# Designing a minibinder for a DUF2971 protein

The target is a DUF2971 domain-containing protein from Gammaproteobacteria.

Target sequence: MYLFIGDGLSENVKVCRYFSFEAFINLIETQMLTFTKVSNWEDPWENELSRYKLKTKDGLEDPQYGADRYFFGQCWTQKIESDAMWRIYSPNLSGVKIQTKIGKLNSILNARALGVEKVVYFSHWKEMFDLLSDDKSRYQTVKYKRDSFSHEEEVRFIVHPQDILDGNDYHERSHINLPIDIAEFIEAIEIDPRAPLWIENMLKTYAGRAIPRVSVTKSALYQPNTEFQVVREYVPVDPQL

Starting binder: SDEKEEKVDYFLKKRKKLRESDEFNAELYKYAILMQILFHAYQQTDDEDEKEELIDLLEDVVEEVDKALQ

In silico complex, binder last:
Amino acid sequence: MYLFIGDGLSENVKVCRYFSFEAFINLIETQMLTFTKVSNWEDPWENELSRYKLKTKDGLEDPQYGADRYFFGQCWTQKIESDAMWRIYSPNLSGVKIQTKIGKLNSILNARALGVEKVVYFSHWKEMFDLLSDDKSRYQTVKYKRDSFSHEEEVRFIVHPQDILDGNDYHERSHINLPIDIAEFIEAIEIDPRAPLWIENMLKTYAGRAIPRVSVTKSALYQPNTEFQVVREYVPVDPQL
Amino acid sequence: SDEKEEKVDYFLKKRKKLRESDEFNAELYKYAILMQILFHAYQQTDDEDEKEELIDLLEDVVEEVDKALQ
Repeated sequence: MYLFIGDGLSENVKVCRYFSFEAFINLIETQMLTFTKVSNWEDPWENELSRYKLKTKDGLEDPQYGADRYFFGQCWTQKIESDAMWRIYSPNLSGVKIQTKIGKLNSILNARALGVEKVVYFSHWKEMFDLLSDDKSRYQTVKYKRDSFSHEEEVRFIVHPQDILDGNDYHERSHINLPIDIAEFIEAIEIDPRAPLWIENMLKTYAGRAIPRVSVTKSALYQPNTEFQVVREYVPVDPQL
Repeated sequence: SDEKEEKVDYFLKKRKKLRESDEFNAELYKYAILMQILFHAYQQTDDEDEKEELIDLLEDVVEEVDKALQ
């Protein structure tokens, strides 16, 4: 398999993705990464353009072009910790954050090629036009996003159906599942910092059986720095002699 | 002007043909997205000099489309 690594990234770059409890169990049990059709994403820039229709002499024309018909993706981030991401993707306090390095994507099976692109954020049509005009990436049309989302620090894993070994009806698919060696792919798992102890213990036990070599820890997002310990001794108040 | 509107109409029809193709071509797809950006900008501006600039850019993209279709 050939891994097309976009500008500003390399095989040693760490990325992470937040998984709900159900999504995490599905990943471990099926050993599949799920890539969804980019057209089905709620915030593609094309939805902004689709609200503007142009009138031709023959009637109204929707100038939208469906980037969506050909690319499937999965969204990761370079952002190491994010309270907002935990709240969005782990609303029941039972989600996890999975960490990997980009080079670990070489363990994906049944694909000839896969792309990894750092999302480029833009604020104005001229900026996007200039950036896209000079872009030579194979995945150039699915890596741009409005700068109001720049806080996400998004990294996209992208596959084209032509690069899937068994992709016979890819035009009609809403998603593609690609097998992956999860023991090689997953470098670390962090549990929601808000998780109750019983959830934390359950997830550690489950992951410890399924992928025993992978570190599983509770996120320290809300914990004090463990290198600094304030020891407060109980000083009894003498109630009166 | 009517001349600008006729050019825009021609470019829209050209882009529509690209969208109707069942055959994927990454280069043509890029050009279709570039044209969509320019159409959107054209519709948003009242500045006639900017409209002329946008038409010139659209013409350049259409030339690349024609080359790619050969």

Every structure and binding outcome here is predicted by computation rather than measured in a laboratory.

## Round 1

Problem: The binder's Tyr29 lies against the target loop from Tyr65 to Ala67, hydrogen-bonding to its backbone. With glutamate in place of Tyr29, would binding suffer?

Solution: No, predicted binding improves, and we keep the edit. Glu29 forms a salt bridge with target Arg69. This loop may suit a flexible polar side chain better than a bulky ring.

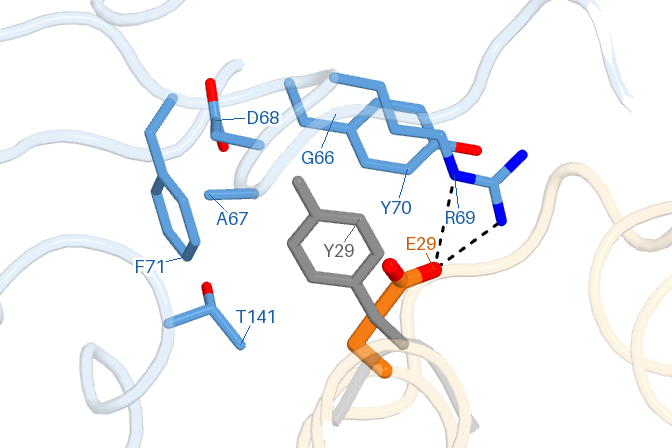
Glutamate (orange) in place of Tyr29 (gray), with target residues including Ala67 and Arg69 in blue. Only one of the repeated predictions is pictured each time, with dashes for its possible hydrogen bonds; some don't hold up in repeat predictions, and the text doesn't count them.

## Round 2

Problem: Binder Glu29 pairs with target Arg69, and binder Leu54 touches target Trp125. With glutamine in place of Glu29 and isoleucine in place of Leu54, how does binding compare with the best design so far?

Solution: It is predicted to be tighter, so both edits stay. Gln29 rests against target Ala67, while Ile54 maintains the tryptophan contact. The salt bridge seems dispensable, though either edit could supply the gain.

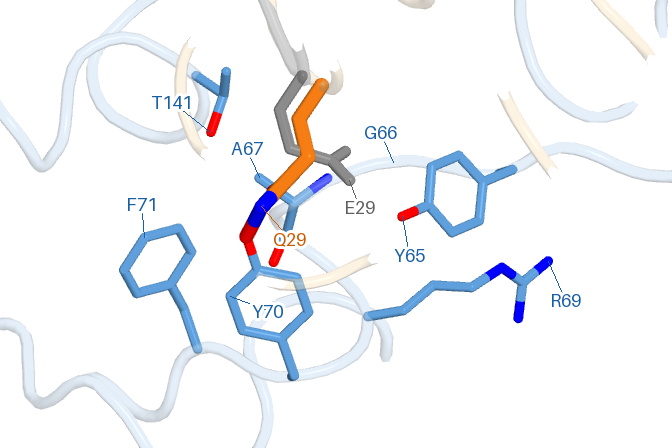
Glutamine in place of Glu29, near target Ala67 and Arg69.

## Round 3

Problem: Binder Arg15 grazes target Tyr65, and binder Ser21 has no lasting contact. Is tyrosine in place of Arg15, with glutamine in place of Ser21, an improvement or a regression?

Solution: A predicted improvement, and both carry forward. Tyr15 meets target Pro63 and hydrogen-bonds to the backbone of target Gln64. Gln21 stays uninvolved, making the ring the likelier, though unproven, cause.

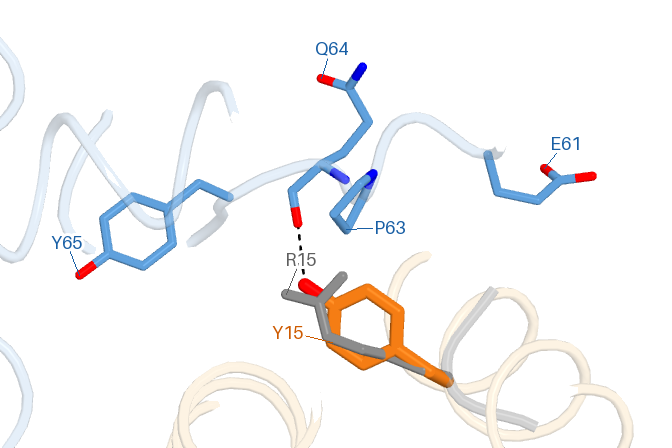
Tyrosine in place of Arg15, near target Pro63, Gln64 and Tyr65.

## Round 4

Problem: Binder Asp9 touches target Thr56 and Lys57, while binder Arg19 contacts target Gln64 and Tyr65. If we put tryptophan in place of Asp9 and glutamine in place of Arg19, do we lose affinity?

Solution: No, computed affinity is about the same, and neither edit is adopted. Trp9 finds no stable partner, while Gln19 preserves a hydrogen bond to the backbone of target Gln64.

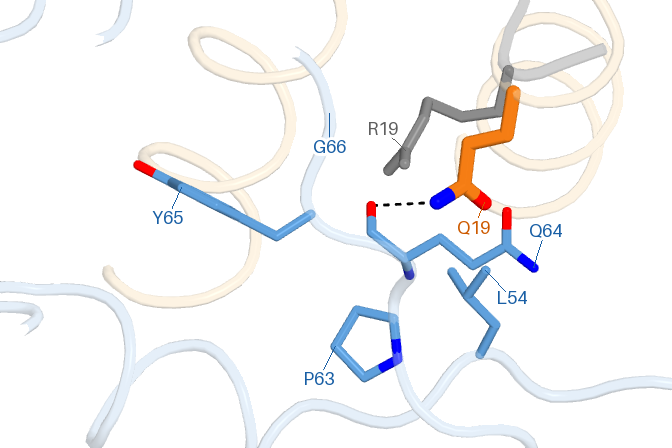
Glutamine in place of Arg19, near target Gln64 and Tyr65.

## Round 5

Problem: Consider glutamate in place of Asp9, isoleucine in place of Lys16 and asparagine in place of His40. The old residues contact, respectively, the target's Thr56 and Lys57, its Glu61, and its Glu48, Leu49 and Tyr52. What happens to binding?

Solution: Improvement, by prediction, and all three stay. Glu9 and Asn40 hydrogen-bond to the target backbone at Lys57 and Leu49 respectively. Ile16 trades a salt bridge for packing against target Leu60 and Glu61. Backbone bonds and nonpolar contact may both contribute.

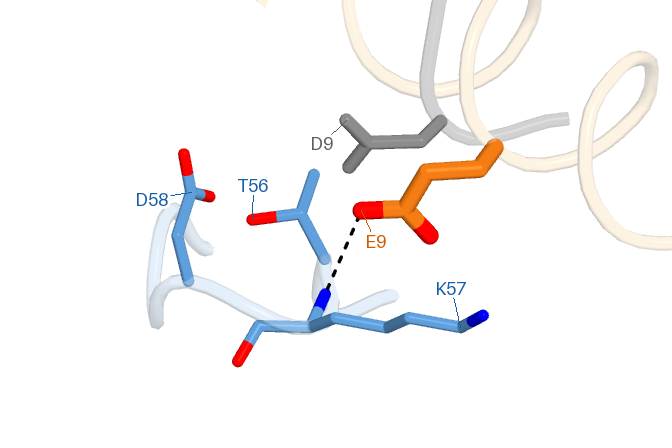
Glutamate in place of Asp9, near target Thr56, Lys57 and Asp58.

## Round 6

Problem: Binder Arg19 now pairs with target Asp68, binder Leu38 sits against target Trp125 and Phe129, and binder Gln44 brushes target Tyr52. Would isoleucine in place of Arg19, phenylalanine in place of Leu38 and isoleucine in place of Gln44 disrupt binding?

Solution: Yes, predicted binding is severely disrupted, and the edits are dropped. No reliable bound structure emerges, so contacts cannot tell us why.

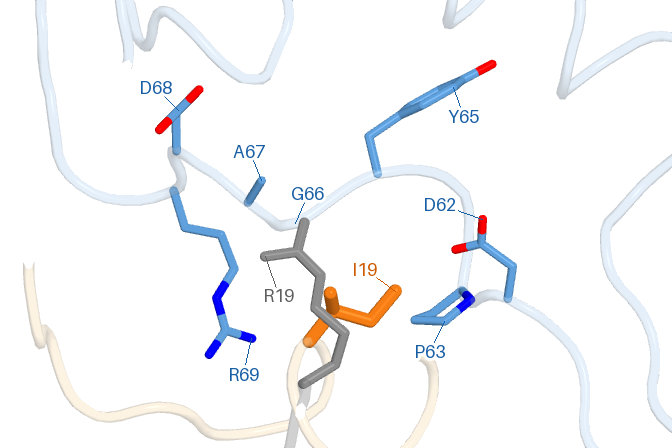
Isoleucine in place of Arg19, with target Pro63, Asp68 and Arg69.

## Round 7

Problem: Binder Ala26 only just reaches target Gln140. With proline in place of Ala26, would binding suffer?

Solution: No, it is predicted to hold steady, and alanine remains. Pro26 touches target Arg138, and its backbone bonds to target Gln140. Proline is probably tolerated because it sits near the start of a helix.

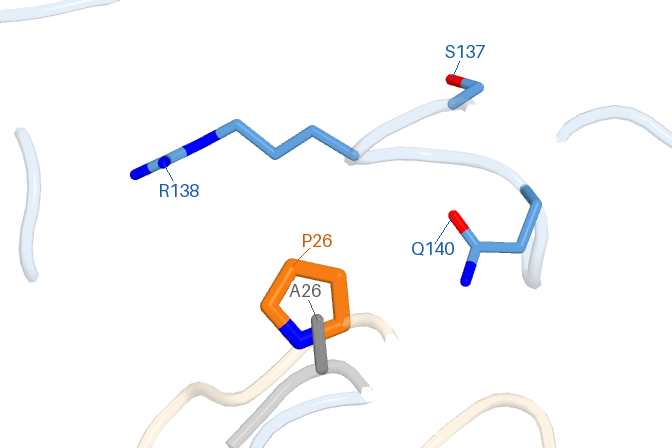
Proline in place of Ala26, near target Arg138 and Gln140.

## Round 8

Problem: The binder's loop residue Phe24 nestles among target Ala67, His160, Pro161, Gln162 and Tyr170. Binder Leu38 covers target Trp125 and Phe129. With aspartate in place of Phe24 and alanine in place of Leu38, how does binding compare with the best design so far?

Solution: It is predicted to be weaker, so neither stays. Both smaller side chains merely skim the target, suggesting that lost packing is the cost.

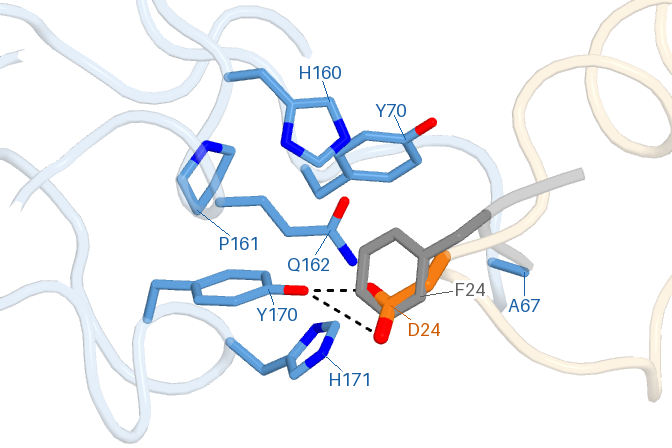
Aspartate in place of Phe24, near target His160, Gln162 and Tyr170.

## Round 9

Problem: Now take aspartate in place of Phe24 alone, removing the ring beside target His160 and Tyr170. Improvement or regression?

Solution: A predicted regression, also set aside. Asp24 scarcely reaches target His160 and Gln162. This edit is enough to do harm, probably because a short, charged group cannot replace a broad aromatic surface.

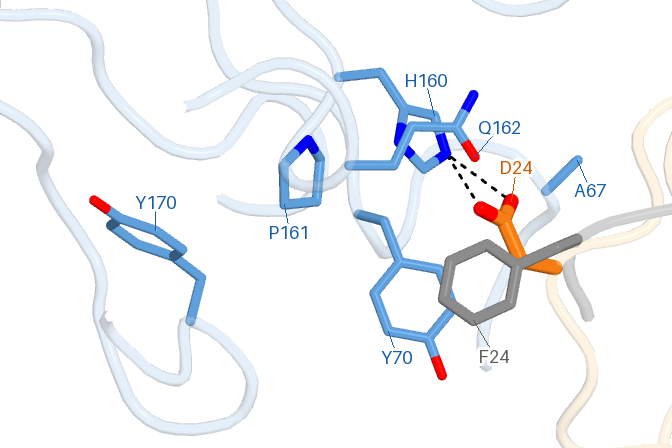
Aspartate in place of Phe24, near target Tyr70, His160 and Pro161.

## Round 10

Problem: Binder Leu34 fits against target Phe129, Leu132 and Ser133. If we put tyrosine in place of Leu34, do we lose affinity?

Solution: Yes, computed affinity falls sharply, and leucine stays. Tyr34 has the same neighbours, so local contacts do not explain the drop. Binder Glu23 and Phe24 lose contacts, hinting that the extra bulk disturbs the fit farther away.

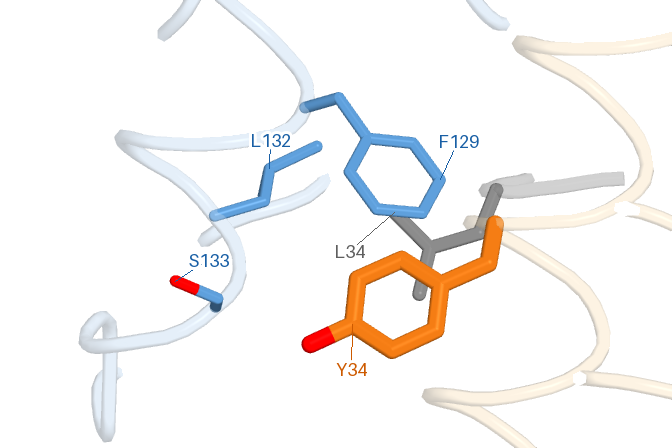
Tyrosine in place of Leu34, near target Phe129, Leu132 and Ser133.

## Round 11

Problem: Binder Phe24 occupies the patch around target His160, and binder Ile37 touches target Leu49, Trp125 and Met128. What follows from tyrosine in place of Phe24 and lysine in place of Ile37?

Solution: Decline, predicted to be steep, and both are discarded. Tyr24 hydrogen-bonds to target His171 but packs less widely. Lys37 pairs with target Glu46, which may not repay putting a charge in greasy surroundings.

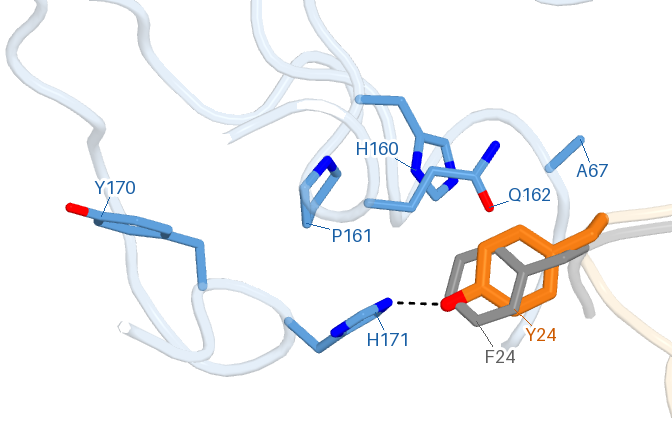
Tyrosine in place of Phe24, near target His160, Gln162 and His171.

## Round 12

Problem: Take aspartate in place of Leu12, glutamate in place of Arg19 and valine in place of Gln36. The old residues touch, respectively, the target's Leu54 to Thr56, its Pro63 and Asp68, and its Leu49. Would this disrupt binding?

Solution: Yes, modelled binding is badly disrupted, and none is kept. The binder shifts, Asp12 and Val36 reach target Tyr52, and Glu19 makes only glancing contact. Losing a nonpolar anchor and a salt bridge plausibly loosens the hold on this target loop.

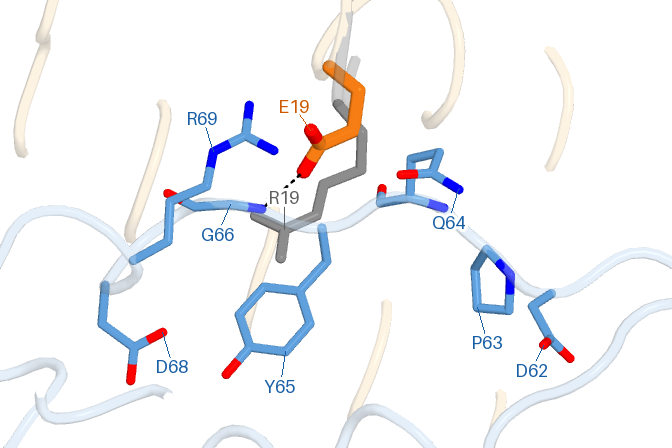
Glutamate in place of Arg19, near target Asp62, Asp68 and Arg69.

## Round 13

Problem: Binder Glu23 hydrogen-bonds to target Tyr170. Binder Lys30 bonds to the target backbone at Leu132, Ser133 and Asp135, as binder Asn40 does at target Leu49. With phenylalanine in place of Glu23, glutamate in place of Lys30 and glycine in place of Asn40, would binding suffer?

Solution: Yes, predicted binding suffers greatly, and we keep none. Phe23 meets target Gln64 and Glu30 pairs with target Lys136, but those hydrogen bonds vanish, a likely cause. Glutamate cannot donate to backbone carbonyls as lysine does, and glycine may also weaken the helix.

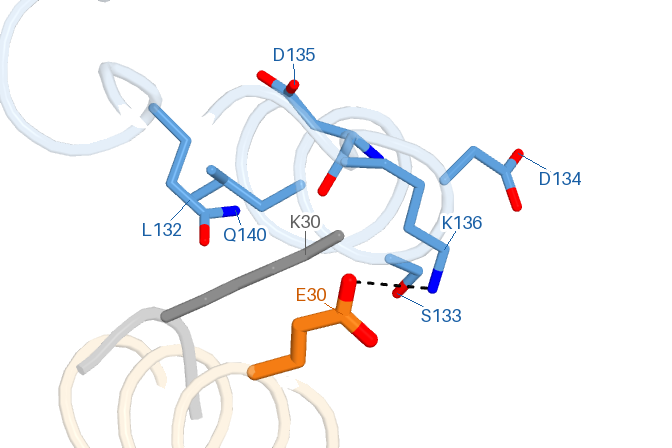
Glutamate in place of Lys30, near target Ser133, Asp135 and Lys136.

## Round 14

Problem: Binder Ile33 contacts target Trp45, Asp68, Leu132 and Thr141. With alanine in place of Ile33, how does binding compare with the best design so far?

Solution: It is predicted to be tighter, and alanine carries forward. Ala33 hardly reaches the target, so its contacts do not explain the gain. It may relieve crowding or stabilize the helix.

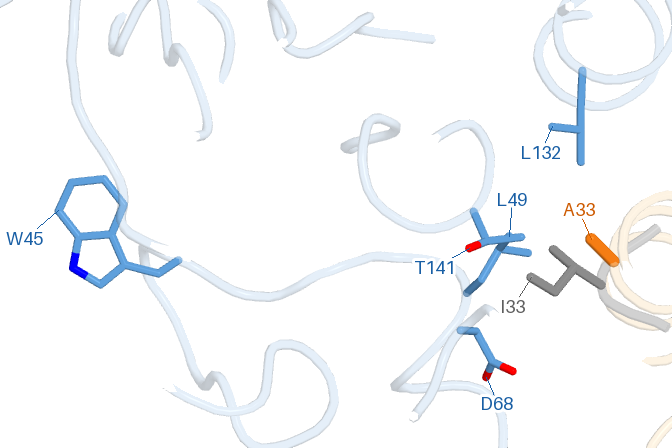
Alanine in place of Ile33, near target Trp45, Asp68 and Leu132.

## Round 15

Problem: Binder Leu38 spans target Trp125 and Phe129. Is isoleucine in place of Leu38 an improvement or a regression?

Solution: A predicted regression, so leucine remains. Ile38 holds only target Phe129, and binder Glu50 also loses its packing against target Trp125. Branching nearer the backbone seems to spoil the fit.

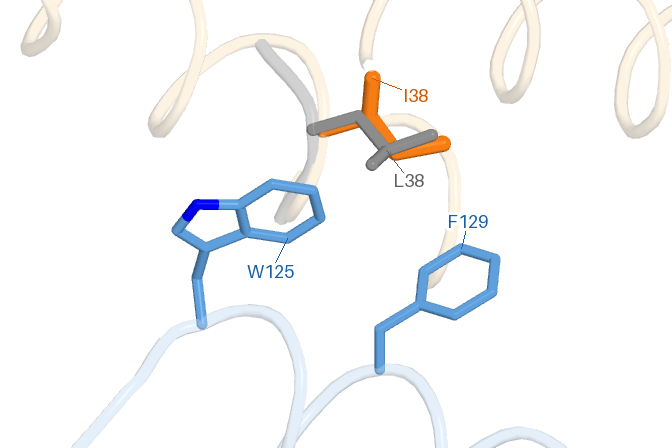
Isoleucine in place of Leu38, near target Trp125 and Phe129.

## Round 16

Problem: Take arginine in place of Ile16, leucine in place of Glu23 and lysine in place of Leu38. The old residues respectively touch target Leu60, hydrogen-bond to target Tyr170 and His171, and cover target Trp125 and Phe129. Do we lose affinity?

Solution: Yes, predicted affinity plunges, and all are dropped. The binder cannot be placed with confidence. Charges at nonpolar sites and lost hydrogen bonds are plausible causes.

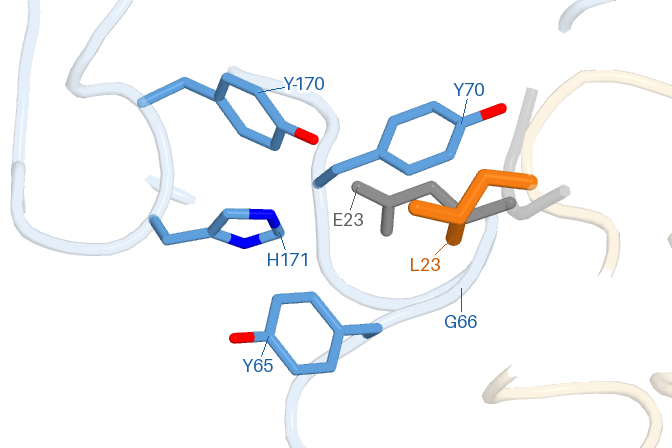
Leucine in place of Glu23, overlaid on the earlier design's pose near target Tyr70, Tyr170 and His171.

## Round 17

Problem: Binder Ala26 still only grazes target Gln140. What is the binding consequence of glutamate in place of Ala26?

Solution: None to speak of is predicted, and alanine stays. Glu26 forms a salt bridge with target Arg138, perhaps too exposed to water to add much.

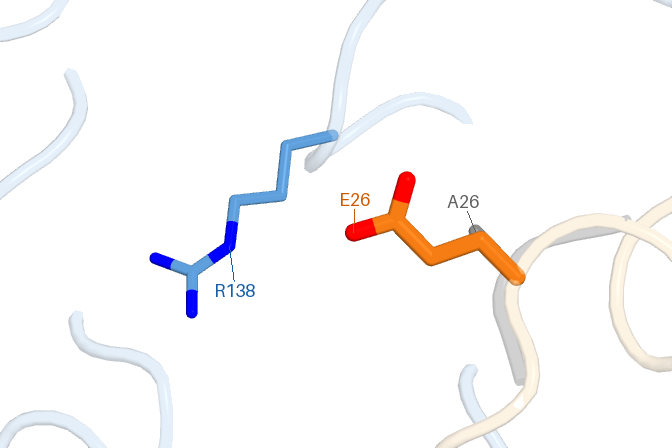
Glutamate in place of Ala26, near target Arg138.

## Round 18

Problem: Binder Tyr15 contacts target Leu54 and Asp62, while binder Ala41 and Glu50 touch target Trp125. Would arginine in place of Tyr15, phenylalanine in place of Ala41 and methionine in place of Glu50 disrupt binding?

Solution: Yes, predicted binding is heavily disrupted, and none is adopted. Arg15 pairs with target Asp62. Phe41 and Met50 still touch the tryptophan, but Glu50's hydrogen bond to it is gone. That loss, crowding or the missing tyrosine ring could be responsible.

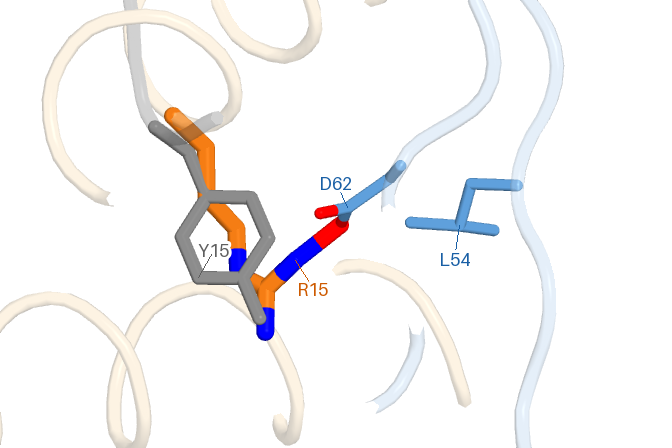
Arginine in place of Tyr15, near target Leu54 and Asp62.

## What this target wants

The best design overall comes from round 14 and is predicted to bind far better than the start.

Final binder: SDEKEEKVEYFLKKYIKLREQDEFNAELQKYAALMQILFNAYQQTDDEDEKEEIIDLLEDVVEEVDKALQ

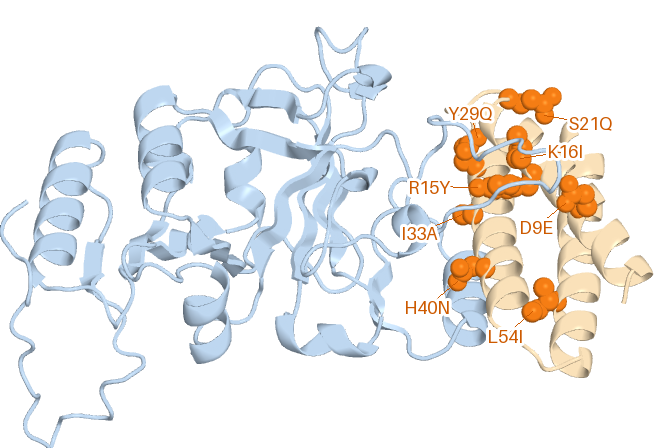
The final complex, with the target pale blue, the binder pale orange and side chains that differ from the start as orange spheres.

The predictions favor a closely fitted nonpolar face, with binder Leu34, Ile37 and Leu38 against the target helix bearing Trp125, Phe129 and Leu132. Shape matters, since tyrosine at binder position 34 and even isoleucine at 38 fare worse. Nearby, position 33 prefers small alanine to isoleucine, and position 24 prefers phenylalanine to aspartate beside target His160. Position 29 favors a flexible polar side chain, while 26 is permissive.

Evidence from combined edits is less certain. It favors binder Leu12, Tyr15 and Ile16 along the target loop from Leu54 to Asp62, and binder Arg19 beside target Asp62 and Asp68. It also supports keeping the binder's hydrogen-bonding Glu23, Lys30 and Glu50. The predictions argue against charges at binder positions 12, 37 and 38, bulk at 41, and giving up packing or backbone hydrogen bonds merely to gain a salt bridge.